An arginine juts from a helix of ribonuclease VapC, offering a binder both a long flank to lean on and a charged tip. Around it, helices and two short loops form the site for this series of antibody Fv variants.

The VapC target: MIVVDSDVLAYLHLPGEFTDEAERLLEADSDWHVPILWRSEFRNILAGYLRRGVLSFDRACAIQREAEELLNGGEHEVDSMQVLELVRASDCSAYDCEFAAVAQALGATLVTTDAKLLKAFPAITRSLVAR

The starting binder: VH: EVQLVESGGGLVQPGRSLRLSCTASGFTSNIREISWVRQAPGKGLEWVAEIVKRLKIIHTEYAESVKGRFTISRDDSKSIVYLQMNSLRTEDTALYYCTRFLFKKIPGTPGTIAVMDVWGKGTTVTVSS VL: DIQMTQSPSSVSASVGDRVTITCRASQSILNLLNWYQQKPGKAPKLLIYAASNLESGVPSRFSGSGSGTDFTLTISSLQPEDFASYFCQQYHNGRWTFGGGTKVEME

Structure prediction before any mutation:
């Protein structure tokens, strides 16, 4: 059981730098968890791909549906006060802190490529990319 | 070390069928994005078809000139991509390349661009009566 | 589909010459244009991506510029190995389009 951020999901489903790493992560642990905010963030990523013509509309719709199927049963609401405590303790955005809040609530590791998250919460984060 | 090898070309009469194969080797993971590009003798490059697979999603696209006649497919157990060419016409005569494409990061921006970075040597299809 | 119009269709040049090749897209493609080199009897090879970025191992005498609809490939001082055909290319909504090609041949 792990928590993943929106960039890890993007690498899994979309053209990206770390797709091999994201696929290996899924093979190693298929029990993925996210805050419900992920839907809005992932749609926004797809909107960028659509505007640049990188994806057809049908591909973008199929990708969103597959990502929602993958995360079915693994979406979480977060406690607002817990999120704000994590914001206070870091330089991370409230959006990023929602992912950390889910990891804390579940006692799970958050897998990310975000340097700010890795620096702010080293006890509960792990890099997607081996260094 | 990544290599693509095309096979299955030959001489066929108009209206007949032919199946091309693209065999991949040297990849560390499954082939994700493959296109067929053809070049008629003394002419330029023409994209024919593409197949994309990521997780459970398979997408195919076809050039208008071949839609309804050609079918691109894959057999991941053999690392092969196929191009089934039905109802062949004389204008389908060409050298057919198999090519891998991927998305490169554009320096200094968050954006990416699709490029064809690995090409086979091609297989010749001649459609003649 | 986005049409790519490439000119000239051929150019005769000598070693040391400056060669300029142009490519026009039927609608804006931002900077999302690639250039390929194809030597006789060989498969195409990526030369420039995203209008102006040289692929690894490409000599600095090659340069690309442009955005929107008008793009240029320049060879600042032609070398013997540069006699080849050159193609622009774009990818939009799952579909690829090449320019008609420019053959650079020895005068």
């Amino acid at each position: 059981m792990i928590v993943v951020d929106s960039d890890v999901l993007a690498y899994l489903h979309l053209p990206g730098e770390f797709t091999d790493e994201a696929e290996r992560l899924l093979e190693a642990d298929s029990d993925w968890h996210v805050p419900i905010l992920w839907r809005s963030e992932f749609r926004n990523i797809l909107a960028g791909y659509l505007r640049r013509g990188v994806l057809s509309f049908d591909r973008a719709c199929a990708i969103q549906r597959e990502a929602e199927e993958l995360l079915n049963g693994g979406e979480h609401e977060v406690d607002s006060m817990q999120v704000l405590e994590l914001v206070r303790a870091s330089d991370c955005s409230a959006y990023d802190c929602e992912f950390a809040a889910v990891a804390q609530a579940l006692g799970a590791t958050l897998v990310t490529t975000d340097a700010k998250l890795l620096k702010a919460f080293p006890a509960i984060t792990r890099s997607l990319v081996a260094r | 070390e990544v290599q693509l090898v095309e096979s299955g070309g030959g001489l066929v009469q108009p209206g007949r069928s032919l199946r091309l194969s693209c065999t991949a080797s040297g990849f560390t993971s499954n082939i994700r994005e493959i296109s067929w590009v053809r070049q008629a003798p003394g002419k330029g490059l023409e994209w024919v078809a593409e197949i994309v697979k990521r997780l459970k999603i398979i997408h195919t696209e076809y050039a208008e000139s071949v839609k309804g006649r050609f079918t691109i497919s894959r057999d991941d157990s053999k690392s092969i991509v196929y191009l089934q060419m039905n109802s062949l016409r004389t204008e389908d005569t060409a050298l057919y390349y198999c090519t891998r494409f991927l998305f490169k990061k554009i320096p200094g921006t968050p954006g990416t661009i699709a490029v064809m970075d690995v090409w086979g040597k091609g297989t010749t299809v001649t459609v003649s009566s | 589909d986005i049409q790519m119009t490439q000119s000239p269709s051929s150019v005769s040049a000598s070693v040391g010459d400056r060669v300029t090749i142009t490519c026009r897209a039927s609608q804006s493609i931002l900077n999302l244009l690639n250039w390929y080199q194809q030597k006789p009897g060989k498969a195409p090879k990526l030369l420039i991506y995203a209008a102006s970025n040289l692929e690894s191992g490409v000599p600095s005498r090659f340069s690309g510029s442009g955005s929107g609809t008008d793009f240029t490939l320049t060879i600042s001082s032609l070398q013997p190995e540069d006699f080849a055909s050159y193609f622009c290319q774009q990818y939009h909504n799952g579909r690829w389009t090449f320019g008609g090609g420019t053959k650079v041949e020895m005068e």

All structures and binding outcomes here are computed, and none has been checked by experiment. Numbering runs sequentially along each chain. Binder residues are marked heavy or light, and all others belong to VapC. Each design alters the parent, the best binder so far.

## Design 1: heavy Lys56

Heavy Lys56, in CDR-H2, forms a salt bridge with Glu69 and meets Glu66 through packing and a backbone hydrogen bond. Any binding benefit from p.Lys56Tyr?

Result: None, it is a predicted liability. The tyrosine cannot be placed reliably, so blaming the lost charge is only a guess.

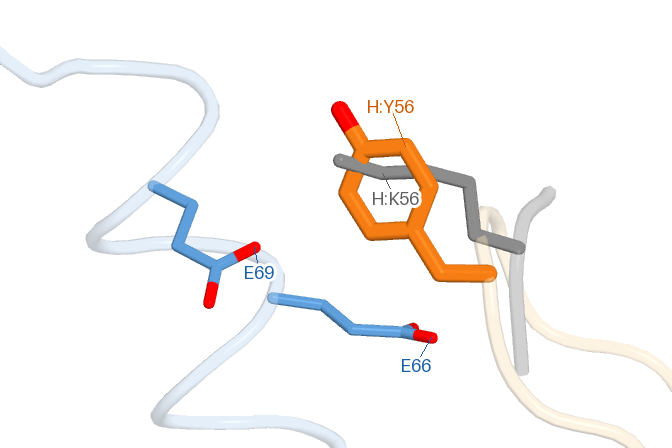
Heavy p.Lys56Tyr near Glu66 and Glu69, with the old side chain gray, the new one orange and target residues blue. Dashes in these pictures mark polar contacts in a single prediction; the discussion ignores those that don't recur across predictions.

## Design 2: heavy Val52

Heavy Val52 rests against that helical arginine, Arg59. How does predicted affinity change with p.Val52Tyr?

Result: It falls. The modelled arrangement is uncertain, though an aromatic ring may be too large for the space valine occupies.

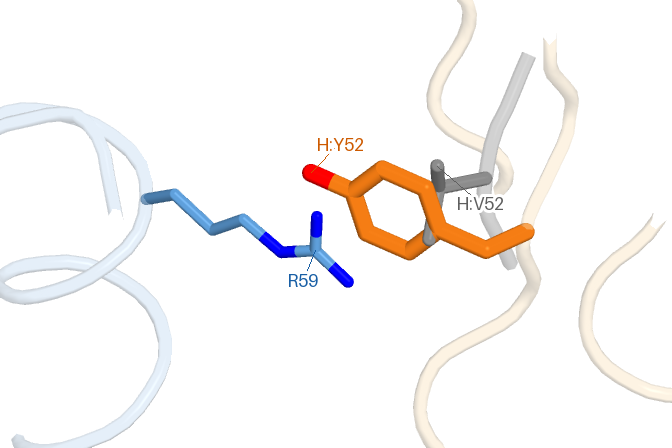
Heavy p.Val52Tyr beside target Arg59.

## Design 3: heavy Ile57

Heavy Ile57 lies against Ala62, Ile63 and Glu66. Does p.Ile57Leu bind more tightly or more loosely than the parent?

Result: Neither, it is predicted to bind about as well, and isoleucine stays. Leucine, its isomer, covers the same three residues, although heavy Arg54 loses a hydrogen bond to the Leu14 backbone.

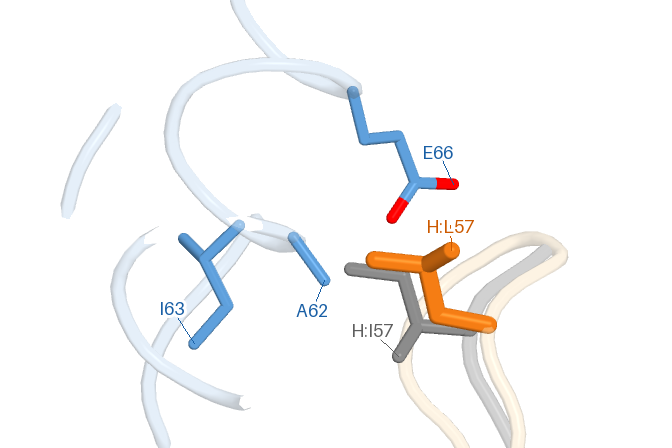
Heavy p.Ile57Leu with target Ala62, Ile63 and Glu66.

## Design 4: heavy Arg54

Heavy Arg54 touches His13, Pro15 and Thr19, and hydrogen-bonds to Thr19 and the Leu14 backbone. Is anything gained from p.Arg54Gln?

Result: Yes, a predicted benefit, and this becomes the parent. Glutamine trades those contacts for Ile63, which heavy Ile57 releases. Heavy Ser29 loses its bond to Asp20, but other heavy residues gain packing against His13, Pro15 and Glu23. A shorter, neutral side chain may let the neighboring loops settle better.

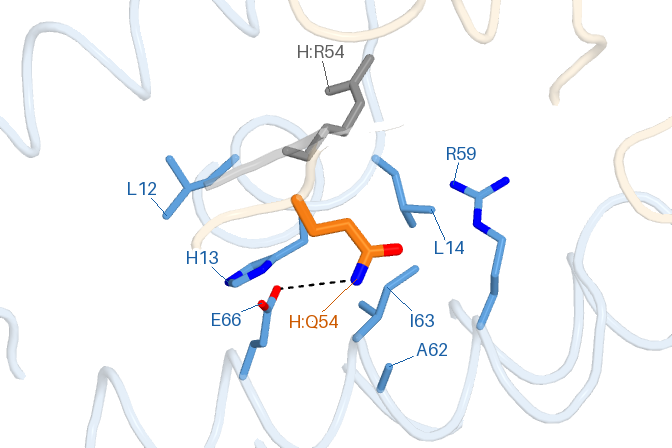
Heavy p.Arg54Gln among target His13, Leu14, Arg59 and Ile63.

## Design 5: heavy Arg32

Heavy Arg32, in CDR-H1, forms salt bridges with Asp20 and Glu23 and lies along Thr19 and Glu23. What does p.Arg32Asn do to predicted affinity?

Result: It drops. Asparagine makes just a hydrogen bond to Glu23, and the heavy Ile57 backbone loses its bond to Glu66. This acidic patch probably prefers a long, positive partner.

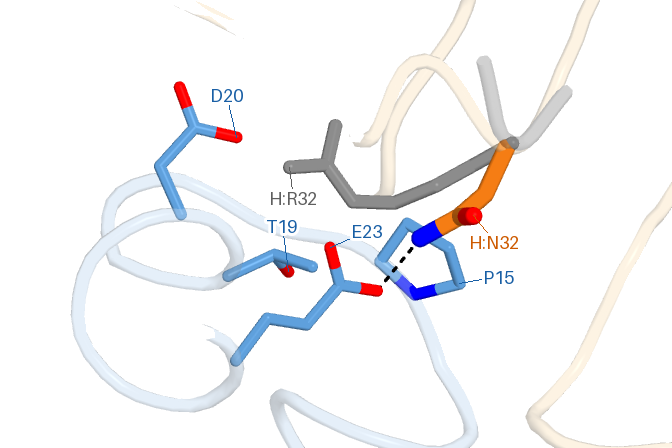
Heavy p.Arg32Asn near target Thr19, Asp20 and Glu23.

## Design 6: light Asn93

Light Asn93, in CDR-L3, bonds to Gly53 backbone to backbone. Is binding tighter or looser with p.Asn93Tyr?

Result: Far looser, by prediction. Tyrosine keeps that bond and adds packing against Gly53, Leu55 and Ser56, yet the heavy chain loses contacts with His13, Arg52 and Glu66. Accommodating the ring may shift the whole Fv.

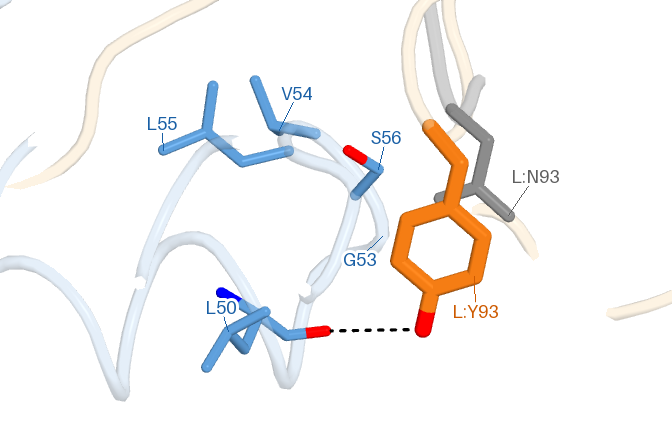
Light p.Asn93Tyr beside target Gly53, Leu55 and Ser56.

## Design 7: heavy Phe103

Heavy Phe103, in CDR-H3, nestles among Leu14, Pro15, Tyr49 and Val54, with a backbone bond to Pro15. Does p.Phe103Leu help binding?

Result: No, it is expected to hurt. Leucine keeps the same partners and neighbors gain some packing, but hydrogen bonds to Tyr49 and Glu66 disappear elsewhere. The larger, flat ring probably fills this hydrophobic patch better.

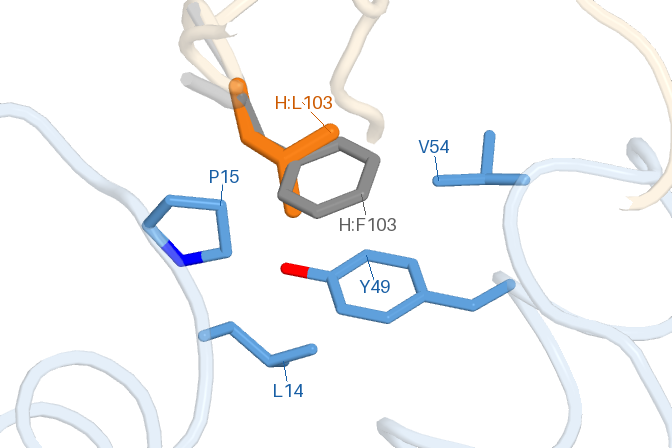
Heavy p.Phe103Leu among target Leu14, Pro15, Tyr49 and Val54.

## Design 8: light Gly94

Light Gly94 only grazes Val54. How does predicted affinity respond to p.Gly94Asp?

Result: It rises, and the substitution is carried forward. Aspartate forms a salt bridge with Arg59, hydrogen-bonds to the Ser56 side chain and backbone, and packs against both residues and Leu55. Its own backbone bonds to Val54. This polar network appears to outweigh a lost bond between heavy Thr112 and Arg52.

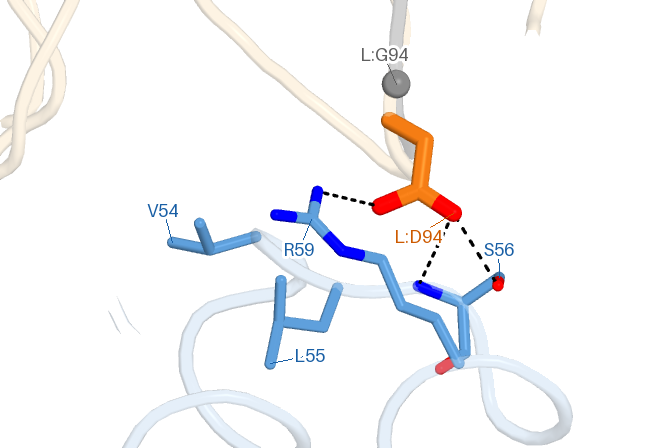
Light p.Gly94Asp with target Val54, Leu55, Ser56 and Arg59.

## Design 9: heavy Ile57

In the current parent, heavy Ile57 touches Glu66 and bonds to it through the backbone. Does p.Ile57Leu tighten or loosen binding in this setting?

Result: Neither, predicted binding is about the same and the parent stands. Leucine reproduces both contacts, suggesting that the position of the side chain's branch matters little.

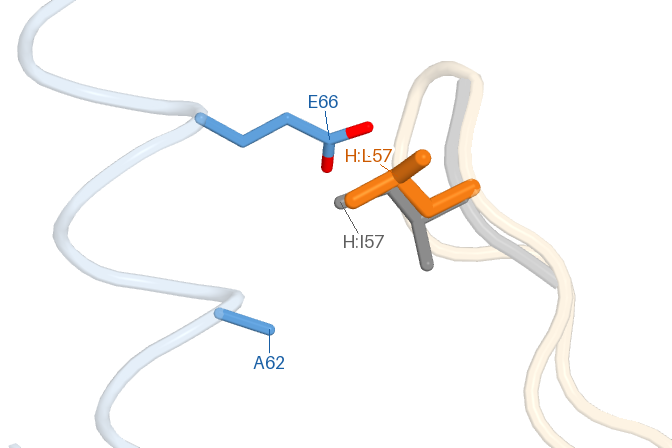
Heavy p.Ile57Leu beside target Ala62 and Glu66.

## Design 10: heavy Thr28

Heavy Thr28 hydrogen-bonds to Asp20 and Arg24. Any advantage in p.Thr28Lys?

Result: No predicted benefit and no harm, so threonine remains. Lysine leans on Asp20 without those bonds and brings its positive charge close to Arg24, while heavy Arg32 slips off Thr19. Attraction and repulsion may roughly cancel.

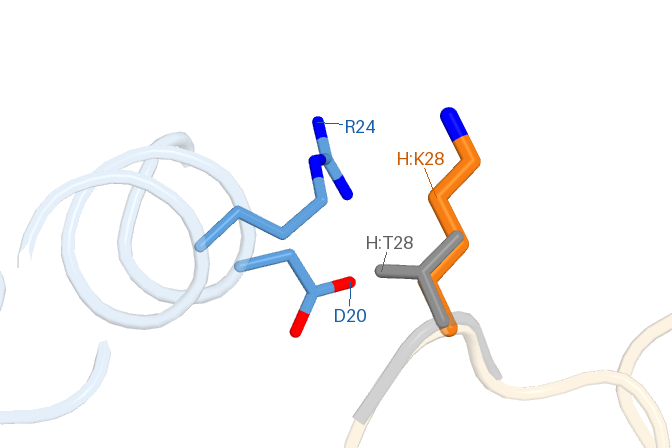
Heavy p.Thr28Lys near target Asp20 and Arg24.

## Design 11: heavy Ile57

Heavy Ile57 still contacts only Glu66. Which way does predicted affinity move with p.Ile57Trp?

Result: It goes up, giving a new parent. Tryptophan retains the backbone bond to Glu66 and moves its packing to Arg59 and Ala62, though heavy Arg32 loses touch with Thr19. The broad indole plausibly covers the helix and the arginine's flank better than isoleucine or leucine can.

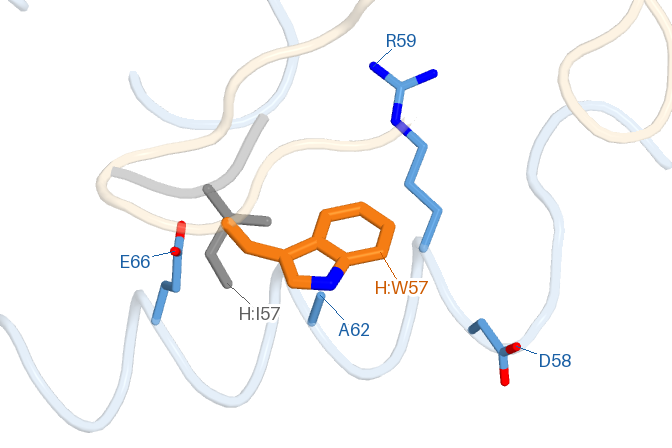
Heavy p.Ile57Trp with target Arg59, Ala62 and Glu66.

## Design 12: heavy Arg32

Heavy Arg32 now bonds to the Leu12 backbone, touches Pro15 and Glu23, and forms a salt bridge with Glu23. Is the grip tighter or looser with p.Arg32Lys?

Result: Neither, modelled binding is similar and arginine stays. Lysine gives up the Leu12 bond, keeps the rest and adds Thr19. Set beside the asparagine variant, this suggests that charge and reach are what count.

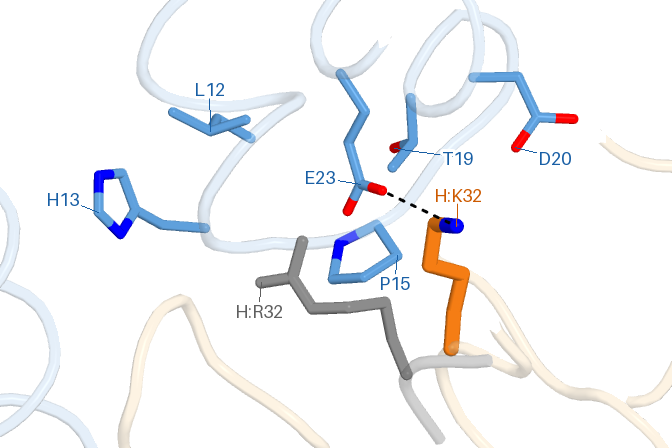
Heavy p.Arg32Lys among target Leu12, Pro15, Thr19 and Glu23.

## Design 13: heavy Glu33

Heavy Glu33 sits against Pro15 and forms a salt bridge with Arg59. Does binding profit from p.Glu33Gln?

Result: Yes, a gain is predicted, and the substitution is kept. Glutamine still touches Pro15 and now hydrogen-bonds to Arg59, while heavy Gln54 gains bonds to Arg59 and the His13 backbone. With light Asp94 already pairing with the arginine, a neutral amide may suit the network better than a second acid.

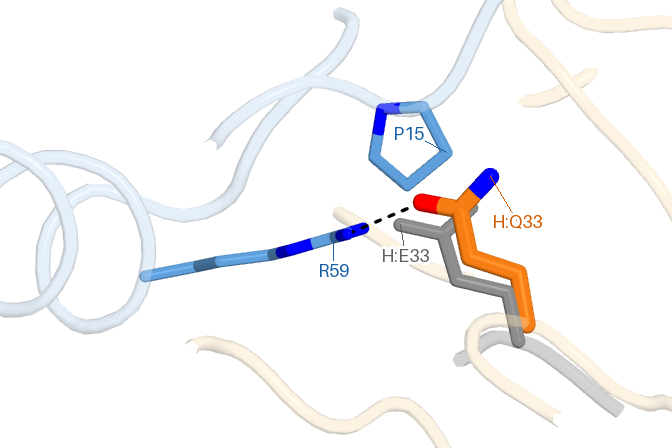
Heavy p.Glu33Gln beside target Pro15 and Arg59.

## Design 14: light Asp94

Light Asp94 engages Val54, Leu55 and Ser56 and pairs its charge with Arg59. What happens to predicted affinity with p.Asp94Phe?

Result: It falls sharply. Phenylalanine merely brushes Val54 and Ser56. Light Tyr91 also loses its bond to Arg59, and light Asn93 lets go of Val54 and Ser56. A nonpolar ring cannot replace the carboxylate's bonds, and its bulk probably displaces the loop.

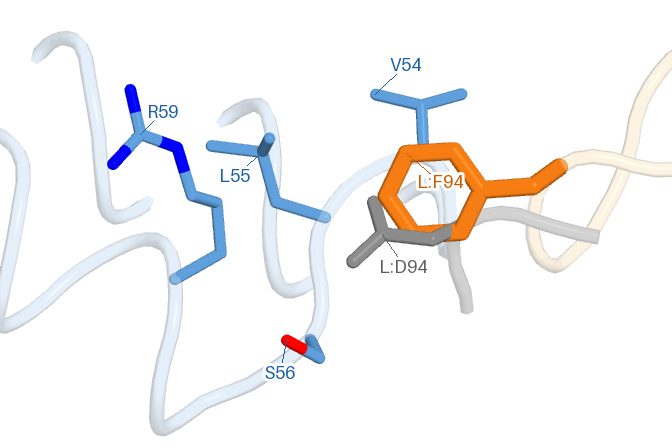
Light p.Asp94Phe near target Val54, Ser56 and Arg59.

## Design 15: light Asn93

Light Asn93 now makes backbone bonds with Gly53 and Val54 and touches Ser56. Does p.Asn93Thr bind more tightly or more loosely?

Result: More loosely, in the prediction, so asparagine stays. Threonine preserves those contacts and adds Leu55, and heavy Arg32 gains packing against Glu23. However, light Asp94 leaves Leu55 and heavy Gln54 loses its bond to Arg59. These mixed changes do not clearly explain the decline.

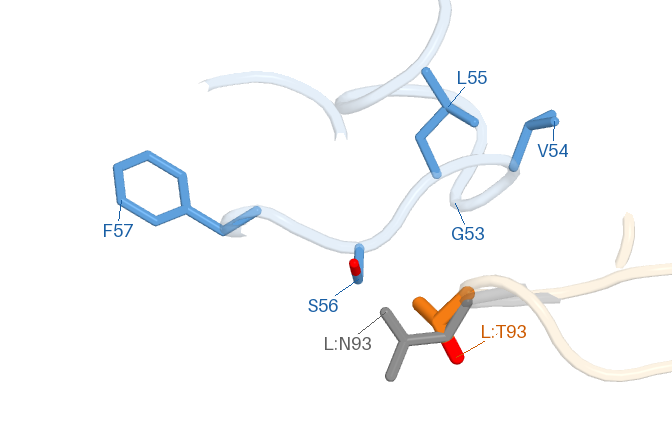
Light p.Asn93Thr with target Gly53, Val54, Leu55 and Ser56.

## What VapC wants from a binder

Design 13 ranks best, with far better predicted binding than the start. It carries heavy p.Glu33Gln + p.Arg54Gln + p.Ile57Trp and light p.Gly94Asp.

Its sequence: VH: EVQLVESGGGLVQPGRSLRLSCTASGFTSNIRQISWVRQAPGKGLEWVAEIVKQLKWIHTEYAESVKGRFTISRDDSKSIVYLQMNSLRTEDTALYYCTRFLFKKIPGTPGTIAVMDVWGKGTTVTVSS VL: DIQMTQSPSSVSASVGDRVTITCRASQSILNLLNWYQQKPGKAPKLLIYAASNLESGVPSRFSGSGSGTDFTLTISSLQPEDFASYFCQQYHNDRWTFGGGTKVEME

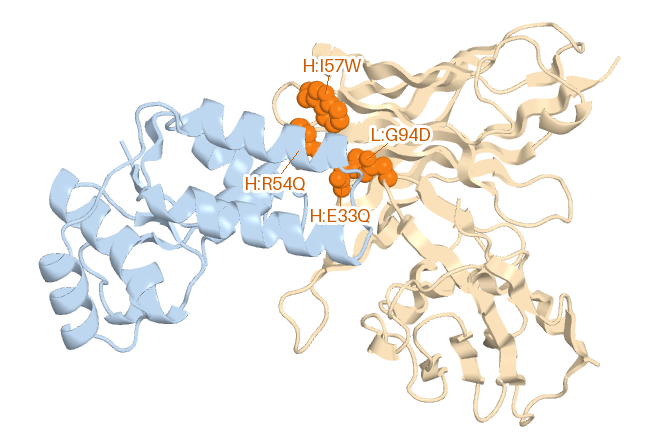
The final complex, with VapC pale blue, the binder pale orange and side chains that differ from the start as orange spheres.

The predictions favor surrounding Arg59 with complementary partners: aspartate at light 94, which also holds Ser56, neutral glutamines at heavy 33 and 54, and tryptophan at heavy 57 for packing. Beyond that hub, they favor phenylalanine at heavy 103 for the hydrophobic patch around Pro15, and arginine or lysine at heavy 32 for Glu23. Backbone bonds from heavy 55 to 57 hold Glu66, while those from light 93 and 94 hold the loop at Gly53 and Val54.

The same predictions argue against tyrosine at heavy 52 or 56, a short neutral residue at heavy 32, leucine at heavy 103 and threonine in place of light Asn93. Above all, they favor keeping aromatic rings out of light 93 and 94, where the largest computed losses occur.